Mutating a nanobody against a Flammeovirga STAS/SEC14 protein

The target, a STAS/SEC14 domain-containing protein from Flammeovirga (possibly one domain of it): MKFNQIYKSDFQEIGYNESYQIIKSTWNTPINLSEKIYRQELNQYFDILKQTTPKNVLVDAVKAYYQILPETQEWMQKRSFEIHKEVNLKKMAWLVSSDLFSQMTFDQAIENLNEVVEFQLKYFDDLDDAQNWLK

The starting nanobody: DVQLVESGGGLVQAGGSLGLSCAASGTTSPRLVAGWYRQAPGKQREMVATSRGRGTIYYADSAKGRFTISRDNAKNTVYLQMNSLKPEDTAVYYCNYLMINSRGFLQWYWGQGTQVTVSS

This is the structural model for those sequences.
């Protein structure tokens, strides 16, 4: 499966597969990333969702080592619910972090998102499995 | 329920080696990530090495080149070979398995920890 890159920073790459209508967000974040930079990257993700209105999202968190602080979890939660509902998301595949503590904070940050927005959320350890589930 | 059984800790001289193992029982669920964490006195628990279900391996910078993680999926066992040990490697080492329960939620399991002490 091929993704056309539409955004890249030191901390996130976002690709789009128009045929399957999948946004793939790949995170590469150090544990000591600043709150300000993390929120800027999240806003890029949200803006791109609004611009592309994808059917499905693949979050690649394999190298996402940043641990989301409670204030940032609260900050993003309302906006996350609003944007994923606005684009009428159907599926989110989450390729889990290689670090337990980082993944725990991601799980906390998206708590109840798939129930409120009514999409399917599934976790994976393998990219091909995640992509196949989104097809 | 899931039980993690660790072994292999102990006292070793600087420059020496130790092998740790952690066997999981009580589950047939796929392990998403299996790994080793450590906690030195007064410090937070930190990742040392992790192995994903398809064998992709990630190391903390402090472990690269000295430590090797491996797993035997048939035995539900993860190993950590530690070579060229330094006094700063002294810590309690914990194994961890990240799994998905039957309802599709993430579940985290920890071992009890094993002490590794590296004397100068």
């Amino acid at each position: 499966m091929k993704f056309n890159q539409i955004y890249k920073s030191d901390f996130q790459e976002i690709g789009y597969n128009e045929s399957y209508q999948i946004i793939k967000s790949t995170w590469n974040t150090p544990i000591n990333l600043s709150e300000k930079i993390y929120r800027q990257e999240l806003n890029q993700y949200f803006d791109i969702l609004k611009q592309t209105t994808p059917k499905n999202v693949l979050v690649d968190a394999v190298k996402a080592y940043y641990q989301i602080l409670p204030e940032t979890q609260e900050w993003m939660q309302k906006r996350s619910f609003e944007i994923h509902k606005e684009v009428n998301l159907k599926k989110m595949a989450w390729l889990v972090s290689s670090d337990l503590f980082s993944q725990m904070t991601f799980d906390q940050a998206i708590e109840n998102l798939n129930e409120v927005v009514e999409f399917q959320l599934k976790y994976f350890d393998d990219l091909d499995d995640a992509q196949n589930w989104l097809k | 329920d899931v039980q993690l059984v660790e072994s292999g800790g102990g006292l070793v001289q600087a420059g020496g080696s130790l092998g740790l193992s952690c066997a999981a029982s009580g589950t047939t669920s796929p392990r998403l990530v299996a790994g080793w964490y450590r906690q030195a006195p007064g410090k937070q628990r930190e990742m040392v090495a992790t192995s994903r279900g398809r064998g992709t391996i990630y190391y903390a910078d402090s472990a690269k080149g000295r430590f090797t993680i491996s797993r035997d999926n048939a035995k539900n066992t993860v190993y950590l070979q530690m070579n060229s040990l330094k006094p700063e490697d002294t810590a309690v080492y914990y194994c961890n398995y990240l799994m998905i329960n039957s309802r599709g939620f993430l579940q985290w399991y920890w071992g009890q920890g094993t002490q590794v002490t590296v004397s100068s």

The site spans target helix residues (L100, F101, Q103, M104, D107, D129), a strand (L121 to F124) and loops (V62, K63, Y65, V96, S98, D99, D125, D126). Numbering is sequential along each chain, with no antibody scheme. All structures and binding changes here were predicted by a computational model, not measured. Each round mutated the parent, meaning the best nanobody so far.

Round 1 was Y58E/I100V/S102D. Y58 in CDR2 had rested against target V62, K63 and S98. In CDR3, I100 lay on target Y123, and S102 had no steady contact. The set was computed to be favorable and became the parent. E58 kept target S98 and hydrogen-bonded to target Y65, while V100 only grazed Y123 and D102 stayed free. The hydrogen bond may have helped, though no mutation can take sole credit.

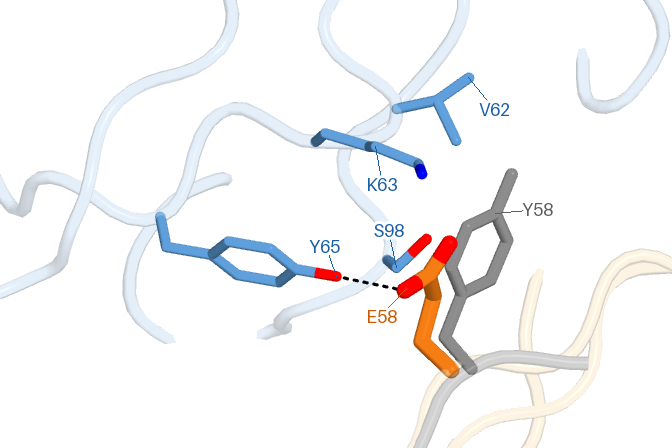
Y58E beside target V62, K63, Y65 and S98, with the old side chain gray, the new one orange and target residues blue. Only one of the repeated predictions is pictured each time, with dashes for its possible hydrogen bonds; the text goes by what most predictions agree on, which may be fewer bonds.

Round 2 tried R31M/V33I/D102S. In CDR1, R31 had brushed target D125 and V33 target V96, S97 and S98, while D102 had no steady partner. This was computed to be strongly unfavorable, and the model could not place the nanobody reliably. Lost charges or crowding by isoleucine could be responsible.

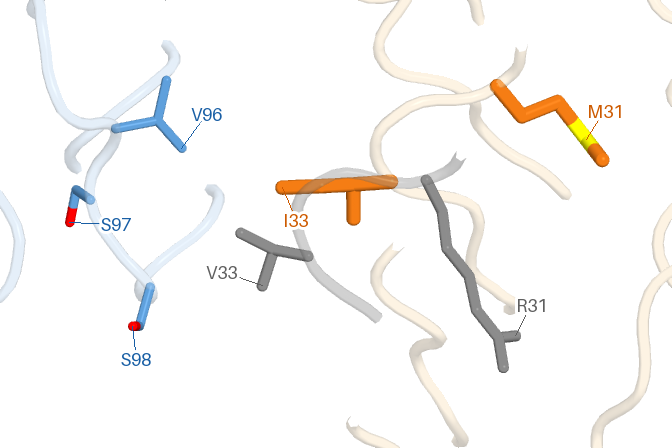
V33I and R31M, with target V96, S97 and S98.

Round 3 combined L32K/R54Y/N96S. L32 in CDR1 had touched target V96 and D125, R54 in CDR2 formed salt bridges with target D126 and D129, and N96 in CDR3 met target L100. The computed effect was unfavorable. K32 and Y54 found no steady partners, and S96 hardly reached L100. The nanobody's R31 picked up a salt bridge to target D129, but that apparently could not offset the losses.

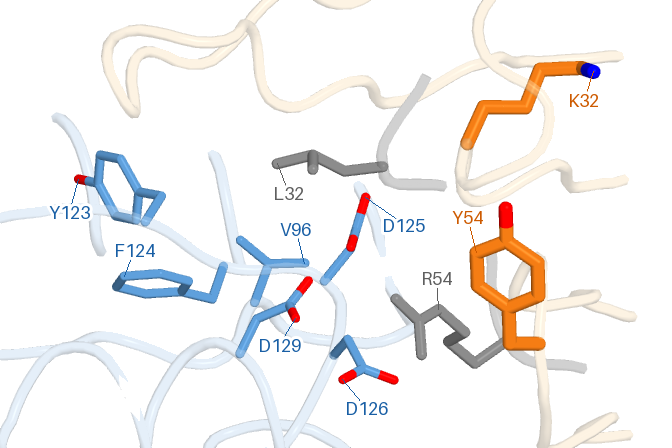
R54Y and L32K, with target V96, Y123, F124, D125, D126 and D129.

Round 4 made M99G, at a CDR3 residue with no steady target contact. It was computed to be highly unfavorable, leaving no dependable binding pose. Contacts do not explain this, but methionine may support the loop's shape, which flexible glycine would loosen.

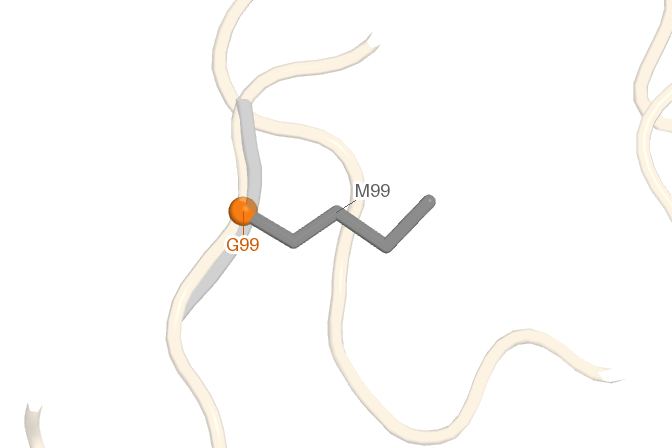
M99G, with no target residue close enough to draw.

Round 5 tested R54H, replacing the arginine paired with target D126 and D129. The change was computed to be roughly neutral, and the parent stayed. Histidine still leaned on D126 without the salt bridges, suggesting that those charge pairs added little, as is common near solvent.

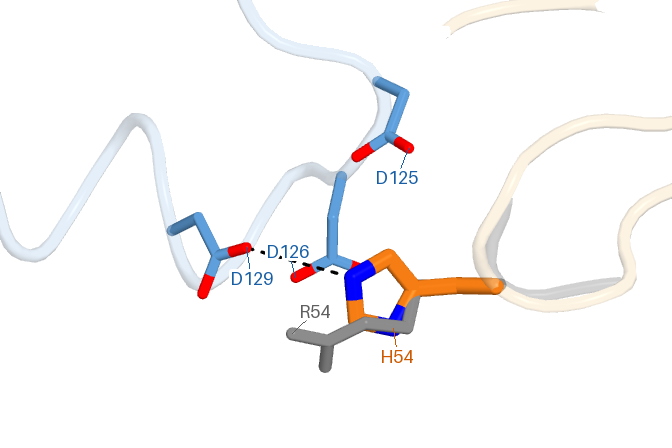
R54H, with target D125, D126 and D129.

Round 6 was L106N, where the CDR3 leucine had contacted target Q103, D107 and Y123. Computed binding was essentially unchanged, so leucine was retained. Asparagine gave up Q103, kept the other partners and hydrogen-bonded to D107, probably an even trade on this partly polar surface.

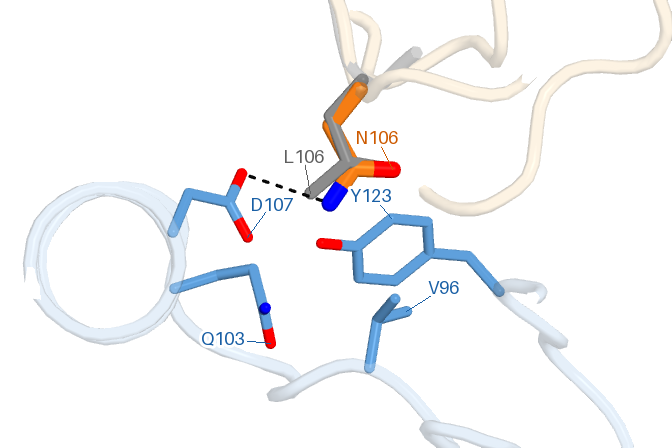
L106N, with target V96, Q103, D107 and Y123.

Round 7 introduced N101S at a CDR3 position lacking steady target contact. It was computed to be favorable and was carried forward. Serine made no steady contact either, while the nanobody's Y37 lost its packing against target L100 and R54 its salt bridge to target D126. The contacts do not account for the gain, which may reflect loop conformation.

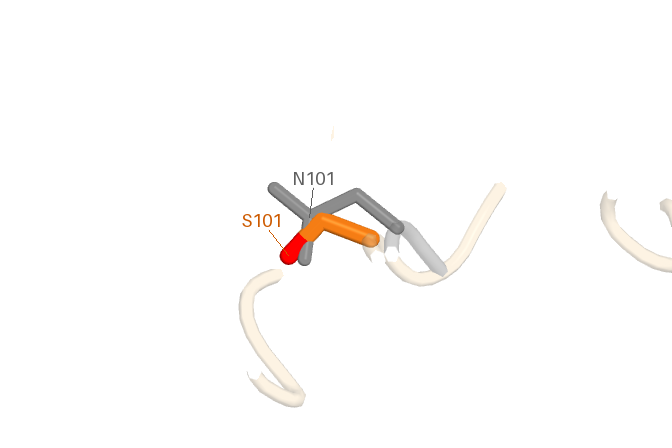
N101S, with no target residue near enough to show.

Round 8 brought together L32A/R52K/L98P. L32 and CDR2's R52 had both touched target V96 and D125, with R52 also hydrogen-bonding to their backbones, and CDR3's L98 sat against V96. The combination was computed to be very unfavorable, with no reliable placement on the target. Every mutation altered a neighbor of V96, so the round could not single one out.

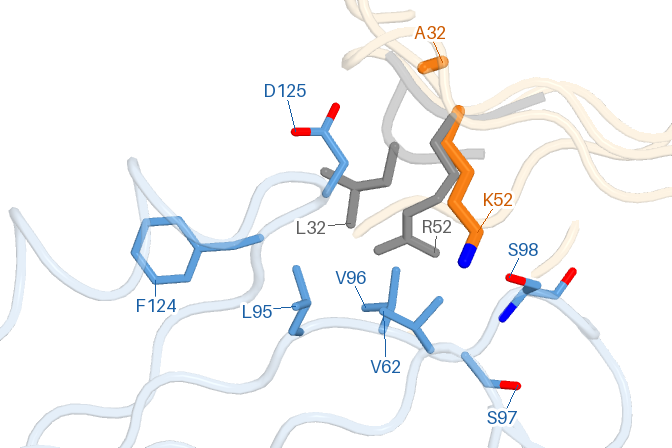
R52K and L32A laid onto the parent's pose, with target V62, V96, S98 and D125 among the residues drawn.

Round 9 tried E58M, at a glutamate then resting on target S98. The swap was computed to be unfavorable. Methionine kept S98 and reached target K63, but the nanobody's G53 lost its backbone hydrogen bond to target D125. Glutamate's charge may suit the neighborhood of K63 and Y65 better than a nonpolar chain does.

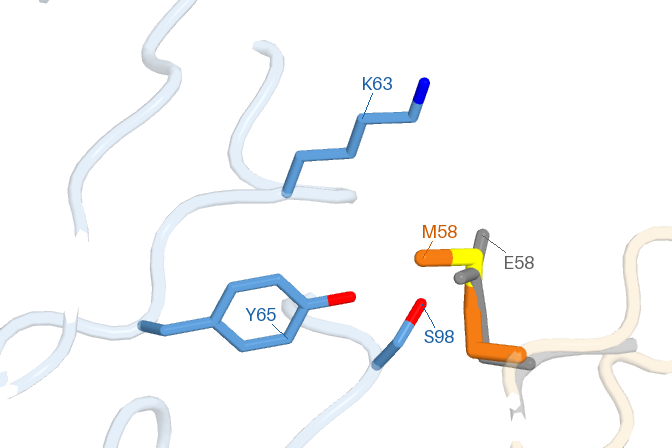
E58M, with target K63, Y65 and S98.

Round 10 took L98P alone, replacing the leucine against target V96. Computed as strongly unfavorable, it left the pose uncertain. Proline removes a backbone hydrogen-bond donor as well as the leucine side chain, and probably distorted the base of CDR3. This mutation could have been enough to explain round 8.

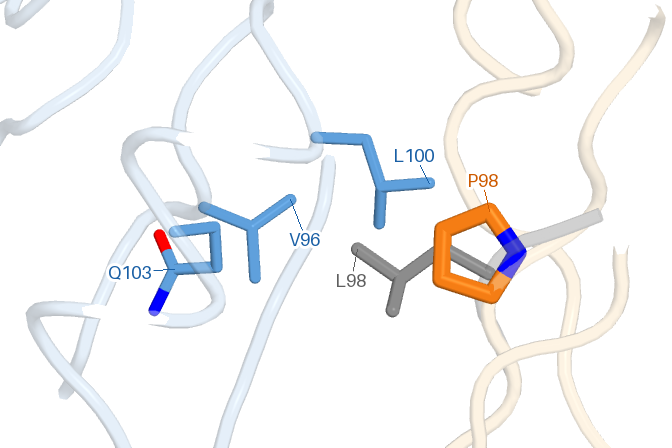
L98P, with target V96, L100 and Q103.

Round 11 made R52L, removing the arginine that lay against target V96 and D125 and hydrogen-bonded to their backbones. It was computed to be favorable and joined the parent. Leucine settled against target V62, as did E58, while M47 reached target S98 and R54 regained its salt bridge to target D126. L32 left V96 and D125, and Y37 lost its hydrogen bond to target D99. A compact hydrophobic residue may seat CDR2 better here, without the cost of stripping water from a charge.

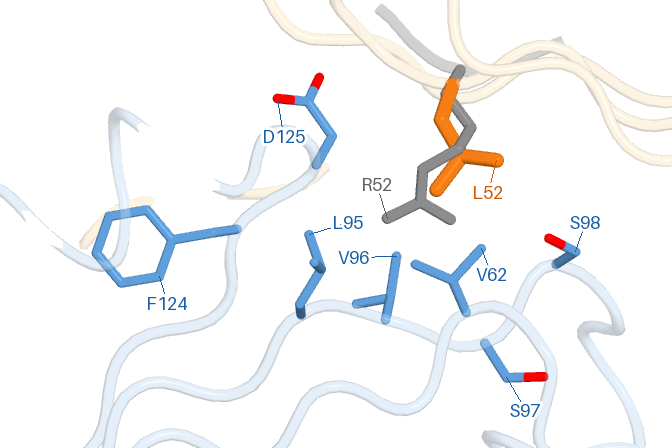
R52L, with target V62, L95, V96, S97, S98, F124 and D125.

Round 12 tested R31S, where arginine had only skimmed target F124 and D125. The computed result was markedly unfavorable. Serine still grazed D125, and L32 and Y37 recovered the contacts they had just lost. However, M47 came away from target Y65 and S98, and R54 lost its salt bridge to D126. R31 may help orient the nanobody near the acidic target loop, which would also fit round 2.

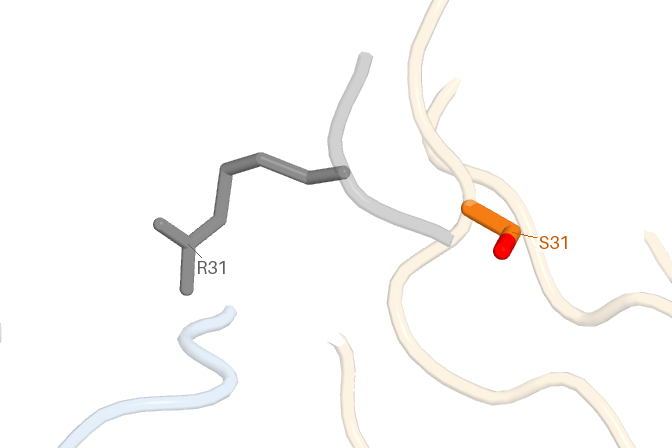
R31S, with the parent laid onto the new pose and no target residue close enough to draw.

Round 13 was R31S/L52R/F105L. R31 had been at the edge of target F124 and D125, L52 against target V62, and CDR3's F105 just within reach of target Y123. Together they were computed to be unfavorable. S31 grazed D125, R52 restored its backbone hydrogen bonds, and L105 had no steady contact. The drop was smaller than for R31S alone, so the cost of losing R31 seems to depend on the other residues present.

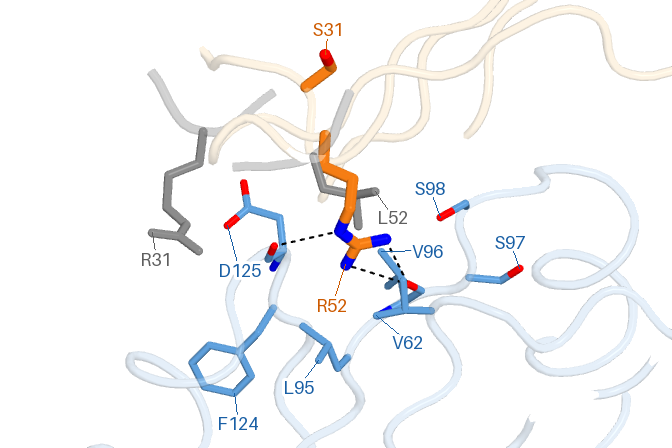
L52R and R31S, with target V62, V96, S98, F124 and D125 among the residues drawn.

Round 14 applied M99G to the current parent, whose methionine still had no steady target contact. Again it was computed to be highly unfavorable, with no trustworthy pose. The same result in a second background strengthened the inference of a structural role.

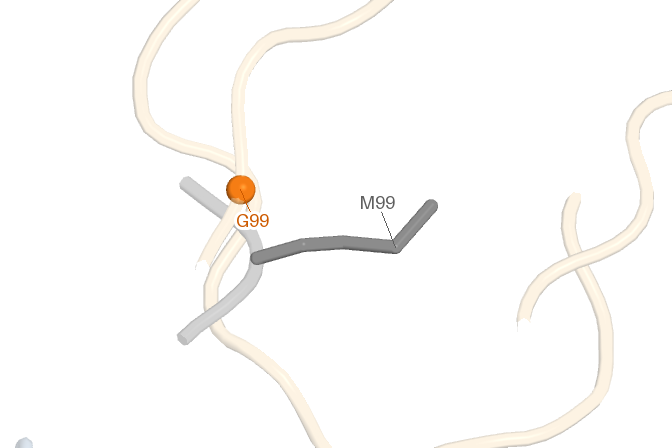
M99G, with no target residue within drawing range.

Round 15 tried L106G, at a leucine now touching target V96, Q103 and Y123. This was computed to be severely unfavorable, and no clear binding arrangement emerged. Since asparagine had been tolerated, the position probably needs a side chain to fill space or restrain the loop, though not necessarily a hydrophobic one.

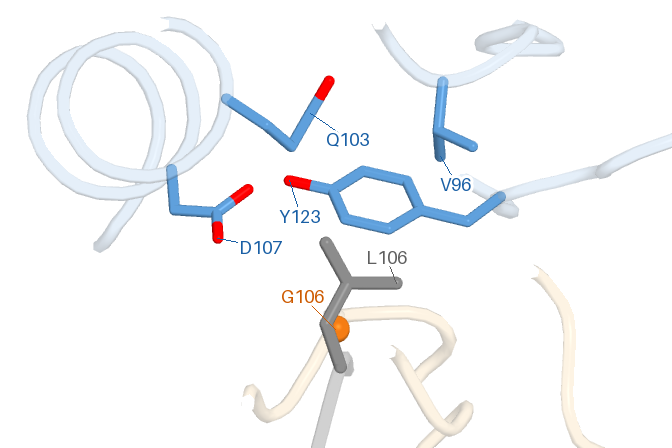
L106G, with target V96, Q103, D107 and Y123.

Round 16 made T56L in CDR2, where threonine had lightly touched target V62. The mutation was computed to be strongly unfavorable. Leucine made fuller contact with V62, but V100 lost target Y123 and F124, and M47 lost target S98. The added bulk may have tilted the nanobody, pulling part of CDR3 off the strand.

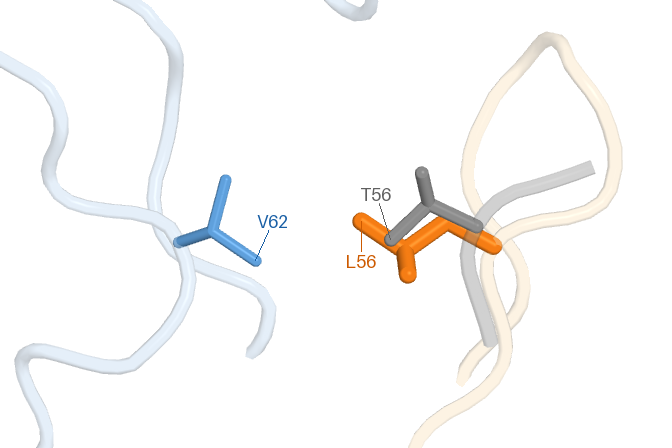
T56L, with target V62.

The best design overall came from round 11 and carried R52L/Y58E/I100V/N101S/S102D. It was computed to be far more favorable than the start, with a confidently predicted interface.

Its sequence: DVQLVESGGGLVQAGGSLGLSCAASGTTSPRLVAGWYRQAPGKQREMVATSLGRGTIEYADSAKGRFTISRDNAKNTVYLQMNSLKPEDTAVYYCNYLMVSDRGFLQWYWGQGTQVTVSS

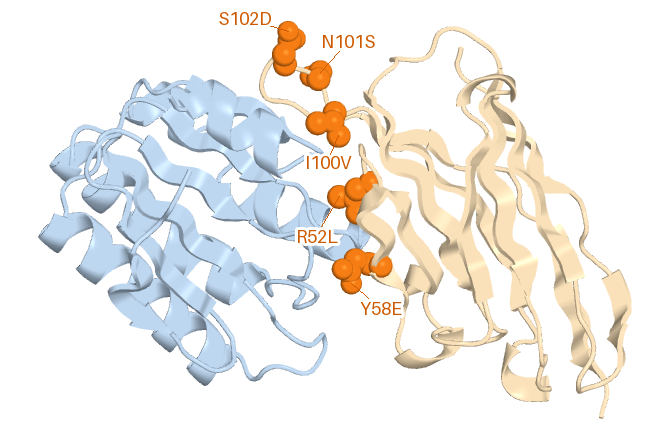
The final complex, with the target pale blue, the nanobody pale orange and side chains that differ from the start as orange spheres.

The predictions favor a nanobody that covers the target's hydrophobic L100, F101 and M104 with large side chains, here framework Y37, R45 and W110 plus CDR3's W108, although these were never varied. Nonpolar L98, V100 and L106 cover target V96, Y123 and F124, with asparagine an acceptable alternative at 106, and D102 lies against target K122. In CDR2, the predictions favor leucine over arginine at 52 against target V62, and glutamate over methionine at 58 beside target K63 and Y65. T50 and G53 hydrogen-bond to the backbones of target S98 and D125, while R54 can give up its salt bridges for histidine's simpler contact.

The predictions also favor keeping R31, M99 and S101, despite how little they touch the target. They argue against proline at 98, glycine at 99 or 106, and leucine's extra bulk at 56. On this target, a new contact at the mutated position was a poor guide to predicted binding unless the rest of the interface was checked too.